Biochemist: The target is an HTH-like domain-containing protein from Pseudomonadota: MYAEERLKADILKGSHRKVVKPSRRREMAQKAVMEKHVSIRLACWMFSISENCYRYQAKLRGENDQIADWLITLTHNQRNWGFGLCFLHLRNVKGFRWNHKRVYRIYRELS

The starting design is an 86-residue minibinder: DEIDELHEMFEEGFIEFLQQAEEEDEEFDEEDDEDDDEYDEKFEKLLKRFKKRMLKYLLEKLKDGDPSEEFREVIFEKLRILFPPQ

Structure prediction before any mutation:
Amino acid sequence: MYAEERLKADILKGSHRKVVKPSRRREMAQKAVMEKHVSIRLACWMFSISENCYRYQAKLRGENDQIADWLITLTHNQRNWGFGLCFLHLRNVKGFRWNHKRVYRIYRELS
Amino acid sequence: DEIDELHEMFEEGFIEFLQQAEEEDEEFDEEDDEDDDEYDEKFEKLLKRFKKRMLKYLLEKLKDGDPSEEFREVIFEKLRILFPPQ
């Protein structure tokens, strides 16, 4: 099954590379790893992205989930806190040094 | 009420500070999640300015009239976030 899936992915790789933008290729690689249980190496090869790029983006996604979890917790526990208090709490009290643009983008998506 | 106004002023002041930071430093306009070390140094200088202004404002609110215990606790909460105990 794995070898067969690899062959099918090899055939599709050429087709996807010609038409698909890098952000879409990264998304397809992520889905292949998570849904089809394809190795990270094979998924990156299939969709023409570097393994370093994939791992960096996966790290960012994990940190974004952590930021979102904190923002949900803080706003739930402190109903009158807006972005400013949440961000300063994360930075000054919890010691996270995330960029305010990154945290604000996530904060807006949760609103 | 006065507590809601305090929260709103704090948040509006922070947003204004962020806008000033973006106008003063073109590096804040870079797109992605970059190395935060350079961002931190420049951001900390601007944040100190905001903290000083907010400190002055919050202390004036503590002295203004006879604030309720609830209002004083809200002010102290913000002061602890701006200047966490070491």
């Amino acid at each position: 099954m794995y070898a067969e899936e690899r062959l099918k992915a090899d055939i599709l790789k050429g087709s996807h590379r010609k038409v698909v933008k890098p952000s879409r290729r990264r998304e397809m690689a992520q889905k292949a790893v998570m849904e089809k249980h394809v190795s990270i190496r094979l998924a990156c090869w299939m969709f023409s992205i570097s393994e370093n790029c994939y791992r960096y983006q996966a790290k960012l996604r994990g940190e974004n989930d952590q930021i979102a979890d904190w923002l949900i917790t803080l706003t739930h526990n402190q109903r009158n806190w807006g972005f400013g208090l949440c961000f300063l709490h994360l930075r000054n009290v919890k010691g996270f040094r995330w960029n305010h643009k990154r945290v604000y983008r996530i904060y807006r998506e949760l609103s | 009420d006065e507590i809601d106004e305090l929260h709103e002023m704090f948040e509006e002041g922070f947003i204004e500070f962020l806008q000033q930071a973006e106008e003063e430093d073109e590096e804040f306009d870079e797109e992605d999640d970059e190395d935060d070390d350079e961002y931190d140094e420049k951001f900390e200088k601007l944040l100190k300015r905001f903290k000083k202004r907010m400190l002055k404002y919050l202390l004036e609110k503590l002295k203004d009239g006879d604030p309720s215990e609830e209002f004083r606790e809200v002010i102290f909460e913000k002061l602890r976030i701006l200047f966490p105990p070491q």

How does it sit?

Structural biologist: All structures and outcomes here are computed by a model, with no experimental check. Three binder helices meet the target. Binder Phe10, Phe14, Leu47 and Ile81 gather around target Leu88, while binder Glu11 hydrogen-bonds to the target backbone from Gly82 to Leu85. Binder Tyr39 hydrogen-bonds to target His100, and binder Asp40 and Glu44 form salt bridges with target Arg91 and Arg97.

Biochemist: Taking the binder's mutations in turn, what does p.Glu30Leu do?

Structural biologist: Glu30 lies in a loop, without lasting target contact. The variant is predicted to bind more tightly and becomes the current lead. Leu30 makes no lasting contact either. Binder Glu22 gains a hydrogen bond to target His100, but other packing is lost, so any benefit seems indirect.

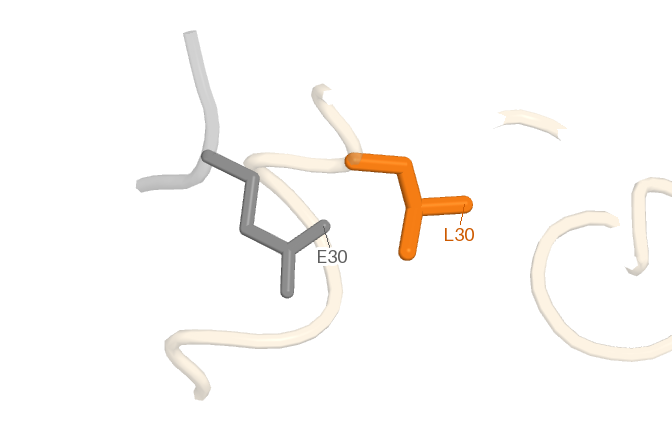
The site of p.Glu30Leu, with the old side chain gray and the new orange; target residues, blue in close-ups, are too distant to appear. Each close-up shows one of several predicted models, with close polar atoms joined by dashes; a bond that most other predictions lack is treated as absent in the text.

Biochemist: What about p.Ile15Phe?

Structural biologist: Ile15, in helix 1, only grazes target Phe83. Predicted binding is about the same, so the lead stays. The ring packs against target Phe83 and Tyr104, but contacts lost by binder Glu22 and Ile81 may offset that.

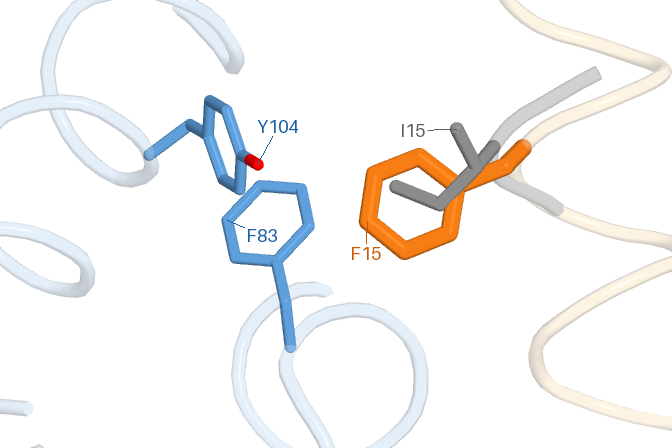
Mutation p.Ile15Phe with target Phe83 and Tyr104.

Biochemist: And p.Lys51His?

Structural biologist: Lys51, in helix 2, just reaches target Asn92. No real change in binding is predicted, and Lys51 stays. The histidine hydrogen-bonds to Asn92, but other contacts come and go, apparently evening out.

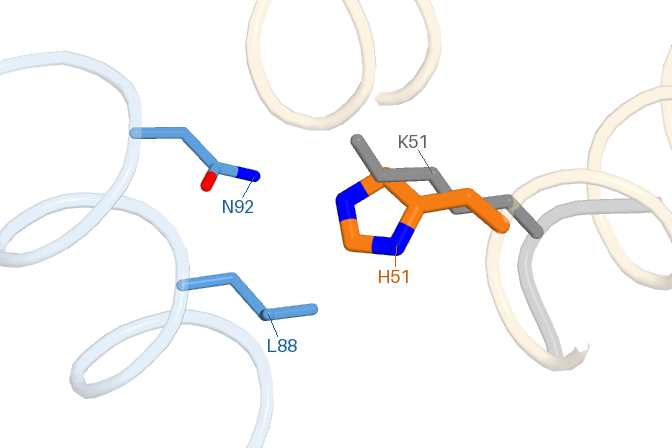
Mutation p.Lys51His with target Leu88 and Asn92.

Biochemist: How does p.Leu18Ser + p.Glu44Gln + p.Leu47Asn fare?

Structural biologist: Leu18 in helix 1 rests on target His100. In helix 2, Glu44 pairs with target Arg91 and Leu47 lies against target Leu88. This variant is predicted to bind far more weakly and is dropped. No reliable binding arrangement emerges. Removing hydrophobic packing and a charge together is a plausible cause, though no single mutation can be blamed.

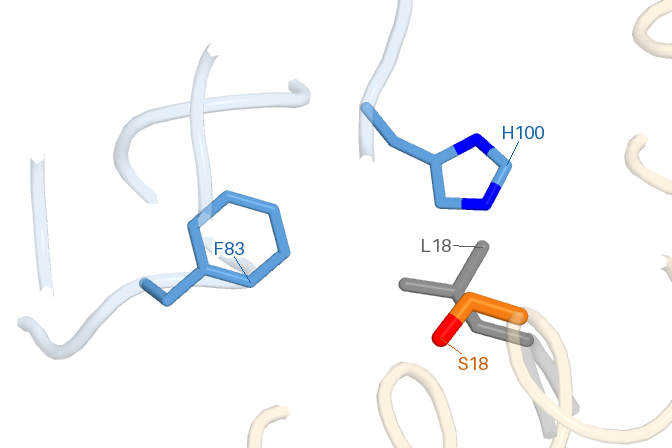
Mutation p.Leu18Ser with target Phe83 and His100.

Biochemist: What happens with p.Phe10Tyr?

Structural biologist: Phe10, in helix 1, nestles against target Leu85 and Leu88. The mutation is predicted to diminish binding sharply, so Phe10 stays. The model cannot place this binder with confidence. Tyrosine adds only a hydroxyl, but among leucines that group probably lacks room or a hydrogen-bonding partner.

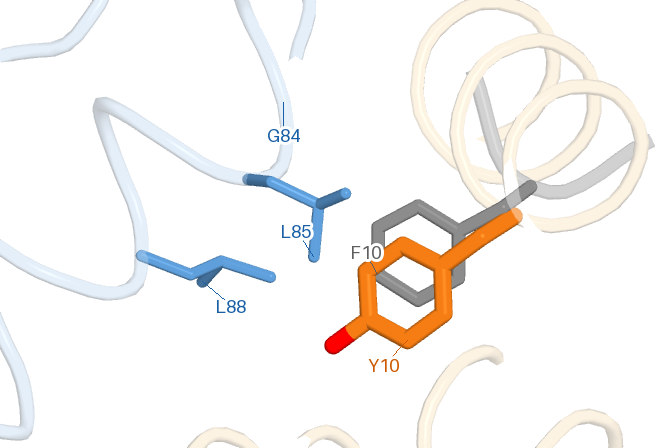
Mutation p.Phe10Tyr with target Gly84, Leu85 and Leu88.

Biochemist: And the same exchange in the loop, p.Phe28Tyr?

Structural biologist: In the current lead, Phe28 leans on target His100. The variant is predicted to bind more weakly and is set aside. Tyr28 has no stable contact, binder Glu22 and Tyr39 lose hydrogen bonds to His100, and binder Asp29 loses its salt bridge to target Lys101. The loop may have settled differently.

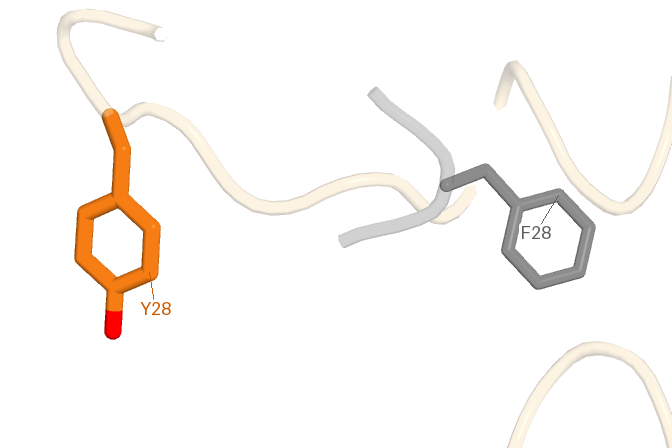
The site of p.Phe28Tyr, with no target residue near enough to draw.

Biochemist: What does p.Glu22Gln + p.Ile81Leu do?

Structural biologist: Glu22, in helix 1, hydrogen-bonds to target His100 and touches Lys101. Ile81, in helix 3, packs against target Trp81, Leu85, Leu88 and His89, and its backbone bonds to Asn92. The pair is predicted to diminish binding and is not kept. Gln22 hardly reaches Lys101, Leu81 loses Leu85 and His89, and binder Glu77 lets go of target Trp81. Either the lost charge or the altered branching could be responsible.

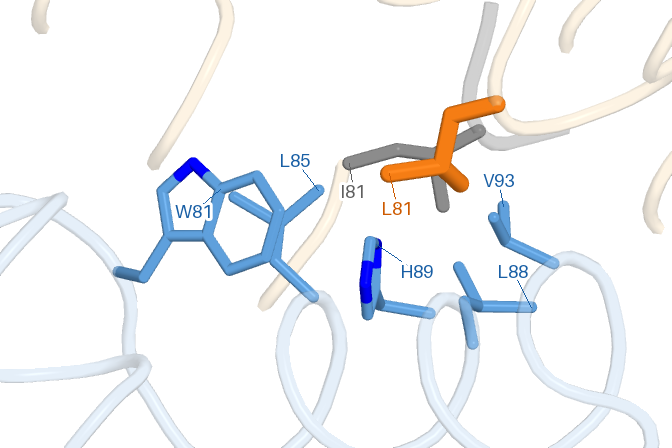
Mutation p.Ile81Leu with target Trp81, Leu85, Leu88, His89 and Val93.

Biochemist: How about p.Leu18His + p.Glu44Asp + p.Phe50Tyr?

Structural biologist: Leu18 touches target His100, Glu44 pairs with target Arg91, and Phe50 in helix 2 skims target Leu88. Much weaker binding is predicted, so the lead stands. His18 contacts target Phe83, His100 and Tyr104, Asp44 keeps the salt bridge, and Tyr50 stays marginal. However, the binder shifts and its Phe10 leaves Leu88, which may cost more than the new contacts repay.

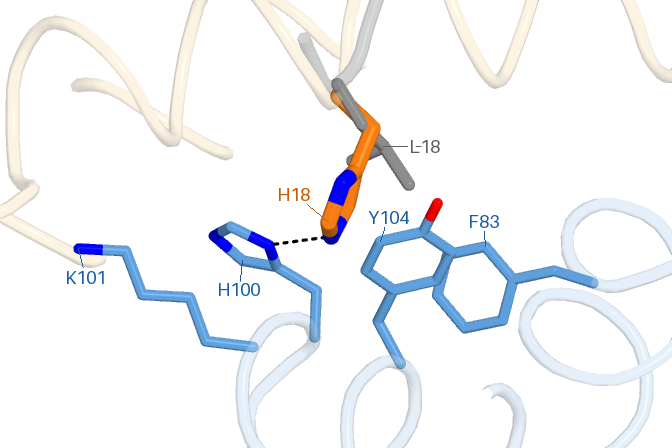
Mutation p.Leu18His with target Phe83, His100, Lys101 and Tyr104.

Biochemist: What about p.Ile15Phe + p.Arg80Tyr?

Structural biologist: Ile15 grazes target Phe83, and Arg80 in helix 3 has no persistent contact. Together the mutations are predicted to boost binding, and both enter the current lead. Phe15 again meets target Phe83 and Tyr104, while Tyr80 packs against target Val93. Since p.Ile15Phe alone made little difference, Tyr80 probably matters, alone or with Phe15, perhaps by covering that hydrophobic valine.

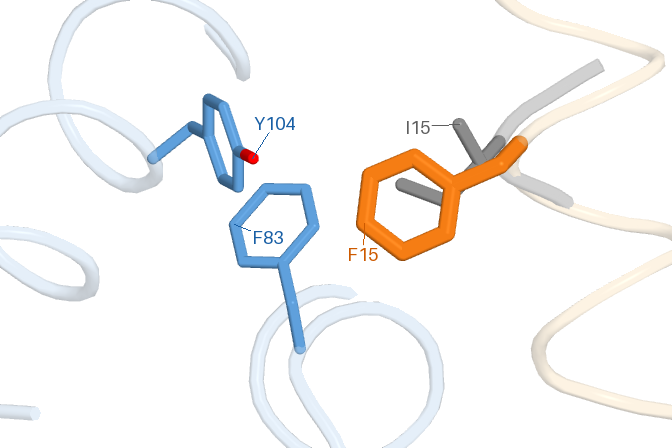
Mutation p.Ile15Phe with target Phe83 and Tyr104.

Biochemist: And p.Asp32Tyr + p.Lys51Arg + p.Lys78Met?

Structural biologist: Loop residue Asp32 brushes target Asn99 and Arg102, Lys51 brushes target Asn92, and Lys78 in helix 3 lies against target Leu85. This variant is predicted to bind more tightly and takes over as the current lead. Tyr32 remains peripheral, Arg51 hydrogen-bonds to Asn92, and Met78 offers Leu85 an uncharged, hydrophobic neighbor. The credit cannot be divided, and His51 also bonded to Asn92 without a predicted gain.

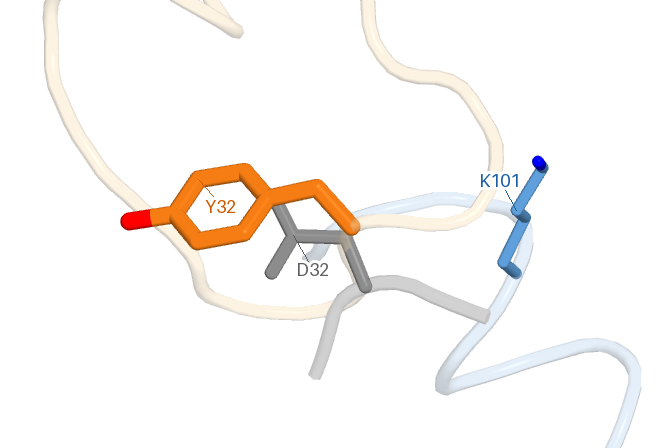
Mutation p.Asp32Tyr with target Lys101.

Biochemist: What does p.Ala21Asn do?

Structural biologist: Ala21, in helix 1, has no regular target contact. Binding is predicted to stay much the same, and the alanine remains. Asn21 finds no partner either, which probably explains the indifference.

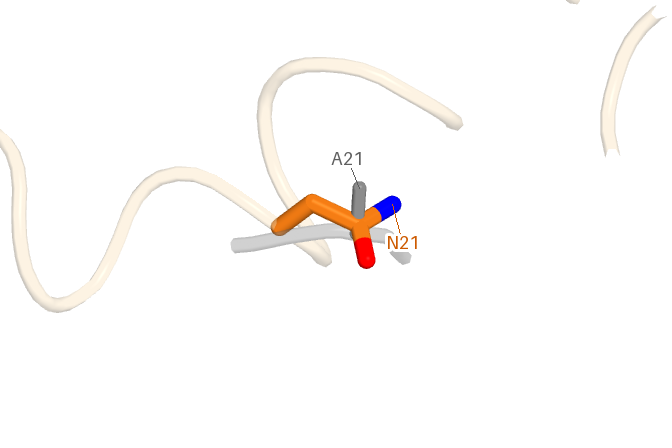
The site of p.Ala21Asn, with no target residue near enough to draw.

Biochemist: And p.Pro67Ala?

Structural biologist: Pro67 sits in a loop off the interface. The prediction is essentially unchanged, so the lead holds. Ala67 also stays clear of the target, suggesting that proline's rigidity matters little here.

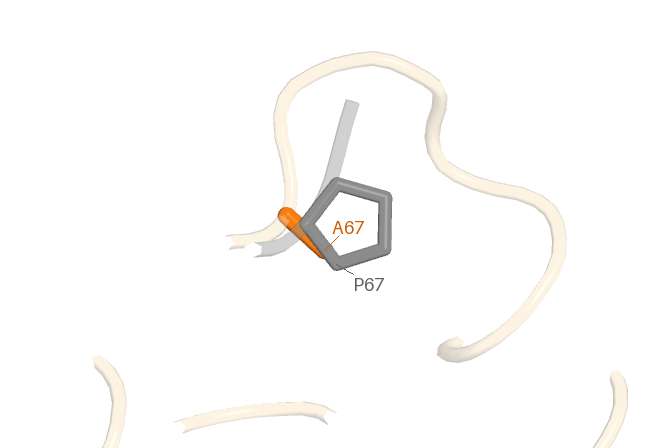
The site of p.Pro67Ala, with no target residue near enough to draw.

Biochemist: How does p.Phe15Met fare?

Structural biologist: Phe15 lies against target Phe83 and Tyr104. The variant is predicted to bind about as tightly and is not adopted. Met15 touches the same residues, so a ring seems unnecessary. Binder Arg51 also loses its bond to target Asn92 at no evident cost.

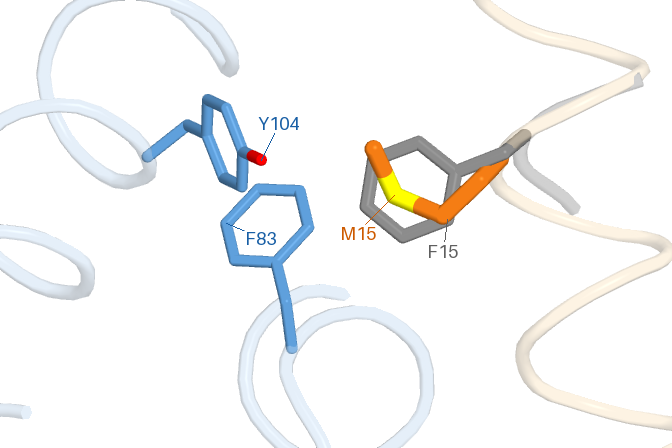
Mutation p.Phe15Met with target Phe83 and Tyr104.

Biochemist: What about p.Glu31Tyr?

Structural biologist: Glu31, in the loop, has no firm hold on the target. Predicted binding hardly moves, and Glu31 stays. The tyrosine gains no hold either, so its ring probably adds little buried surface.

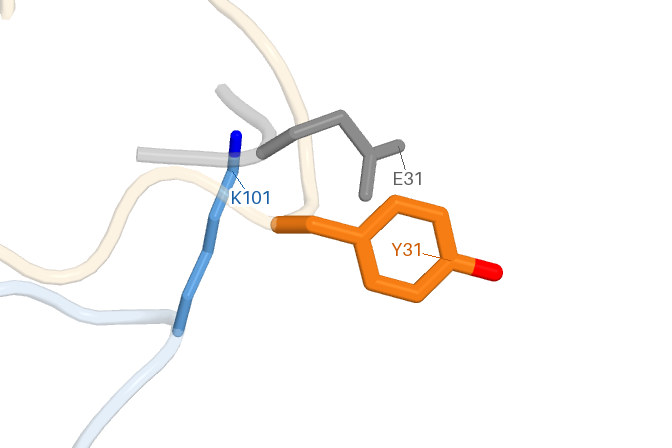
Mutation p.Glu31Tyr with target Lys101.

Biochemist: And p.Asp4Glu + p.Phe15Ala?

Structural biologist: Asp4, in helix 1, skims target Asn80, while Phe15 covers target Phe83 and Tyr104. The pair is predicted to leave binding about level and is not carried forward. Glu4 remains marginal, Ala15 loses the packing, and binder Glu11 loses its bond to the Phe83 backbone. Packing from position 15 therefore looks dispensable.

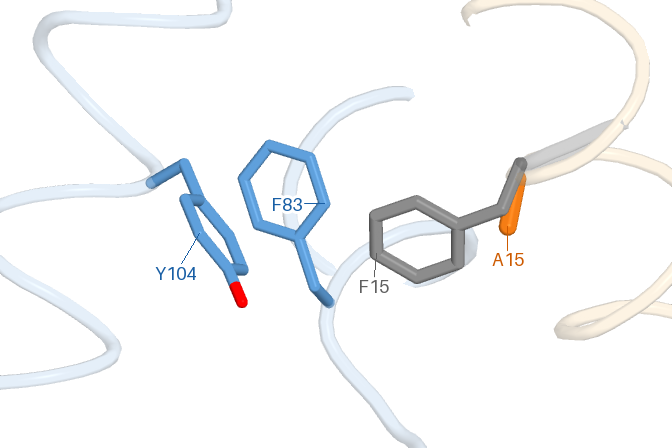
Mutation p.Phe15Ala with target Phe83 and Tyr104.

Biochemist: What happens with p.Glu31Asp?

Structural biologist: Glu31, again, has no lasting partner. Similar binding is predicted, leaving the lead as it is. Asp31 keeps the charge and just brushes target Arg105, probably too lightly to matter.

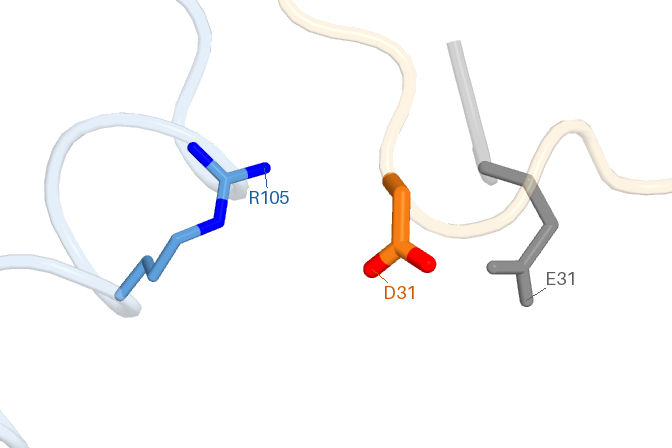
Mutation p.Glu31Asp with target Arg105.

Biochemist: And p.Glu34Val?

Structural biologist: Loop residue Glu34 lightly touches target Asn99. The mutation is predicted neither to boost nor to diminish binding appreciably, so it is left out. Val34 touches Asn99 just as lightly, suggesting that the charge there contributes little.

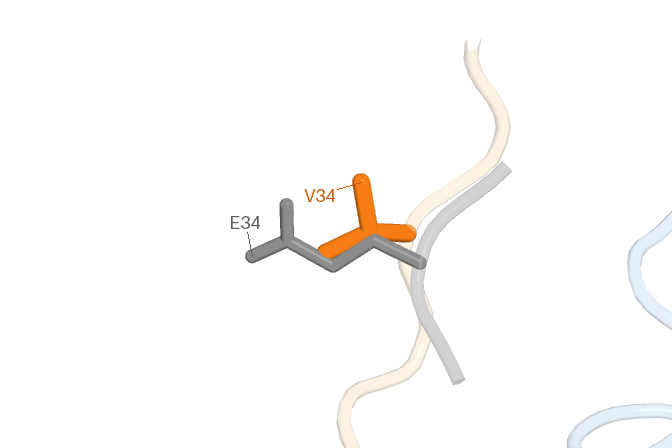
The site of p.Glu34Val, with no target residue near enough to draw.

Biochemist: What does p.Phe15Val + p.Ile81Tyr do?

Structural biologist: Phe15 meets target Phe83 and Tyr104, and Ile81 packs against target Trp81, Leu88 and His89. The variant is predicted to bind far more weakly and is dropped. Val15 keeps only Tyr104. Tyr81 reaches target Leu85 and Val93 and hydrogen-bonds to His89, but loses Leu88, while binder Glu44, Arg51 and Glu77 lose polar contacts. Given the tolerance at position 15, the bulky tyrosine is the likelier cause, though it is not tested alone.

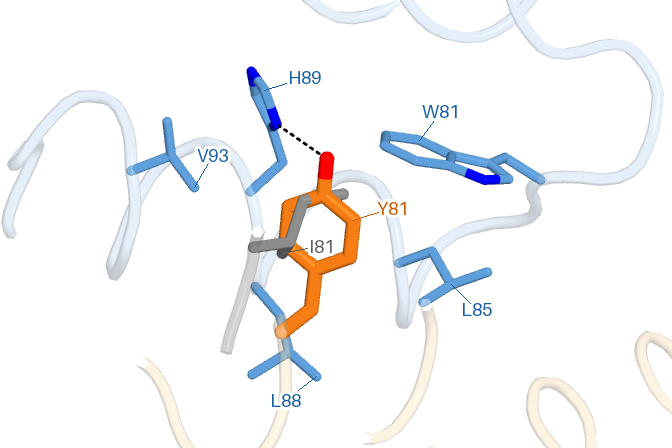
Mutation p.Ile81Tyr with target Trp81, Leu85, Leu88, His89 and Val93.

Biochemist: Which design is best overall?

Structural biologist: The one carrying p.Ile15Phe + p.Glu30Leu + p.Asp32Tyr + p.Lys51Arg + p.Lys78Met + p.Arg80Tyr. It has a confidently modelled interface and is predicted to bind far more tightly than the start.

Its sequence is: DEIDELHEMFEEGFFEFLQQAEEEDEEFDLEYDEDDDEYDEKFEKLLKRFRKRMLKYLLEKLKDGDPSEEFREVIFEMLYILFPPQ

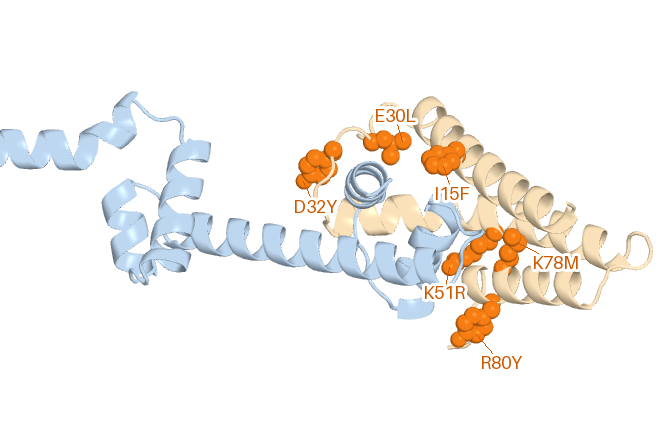
The final complex, with the target pale blue, the binder pale orange and the changed side chains as orange spheres.

Biochemist: So what does this target want from a binder?

Structural biologist: The predictions favor hydrophobic cover for target Phe83, Leu85, Phe87 and Leu88, supplied by binder Phe10, Phe14, Phe43, Leu47, Met78 and Ile81. Binder Leu18 rests on target His100, and Tyr80 extends the cover to target Val93.

Around that core, the favored design uses binder Glu11 to bond to the target backbone and Tyr39 to bond to target His100. Acidic side chains at binder positions 33, 35, 40 and 44 meet target Arg105, Arg102, Arg91 and Arg97. Many of these binder residues are never varied, so their roles rest on the modelled structure alone.

Binder positions 15, 21, 31, 34 and 67 appear tolerant. The predictions argue against tyrosine at 10 or 28 and, less certainly because the mutations come in groups, against polar replacements at 18 or 47, altering Glu44, or replacing Ile81. Above all, they disfavor gaining new contacts at the expense of the packing around target Leu88.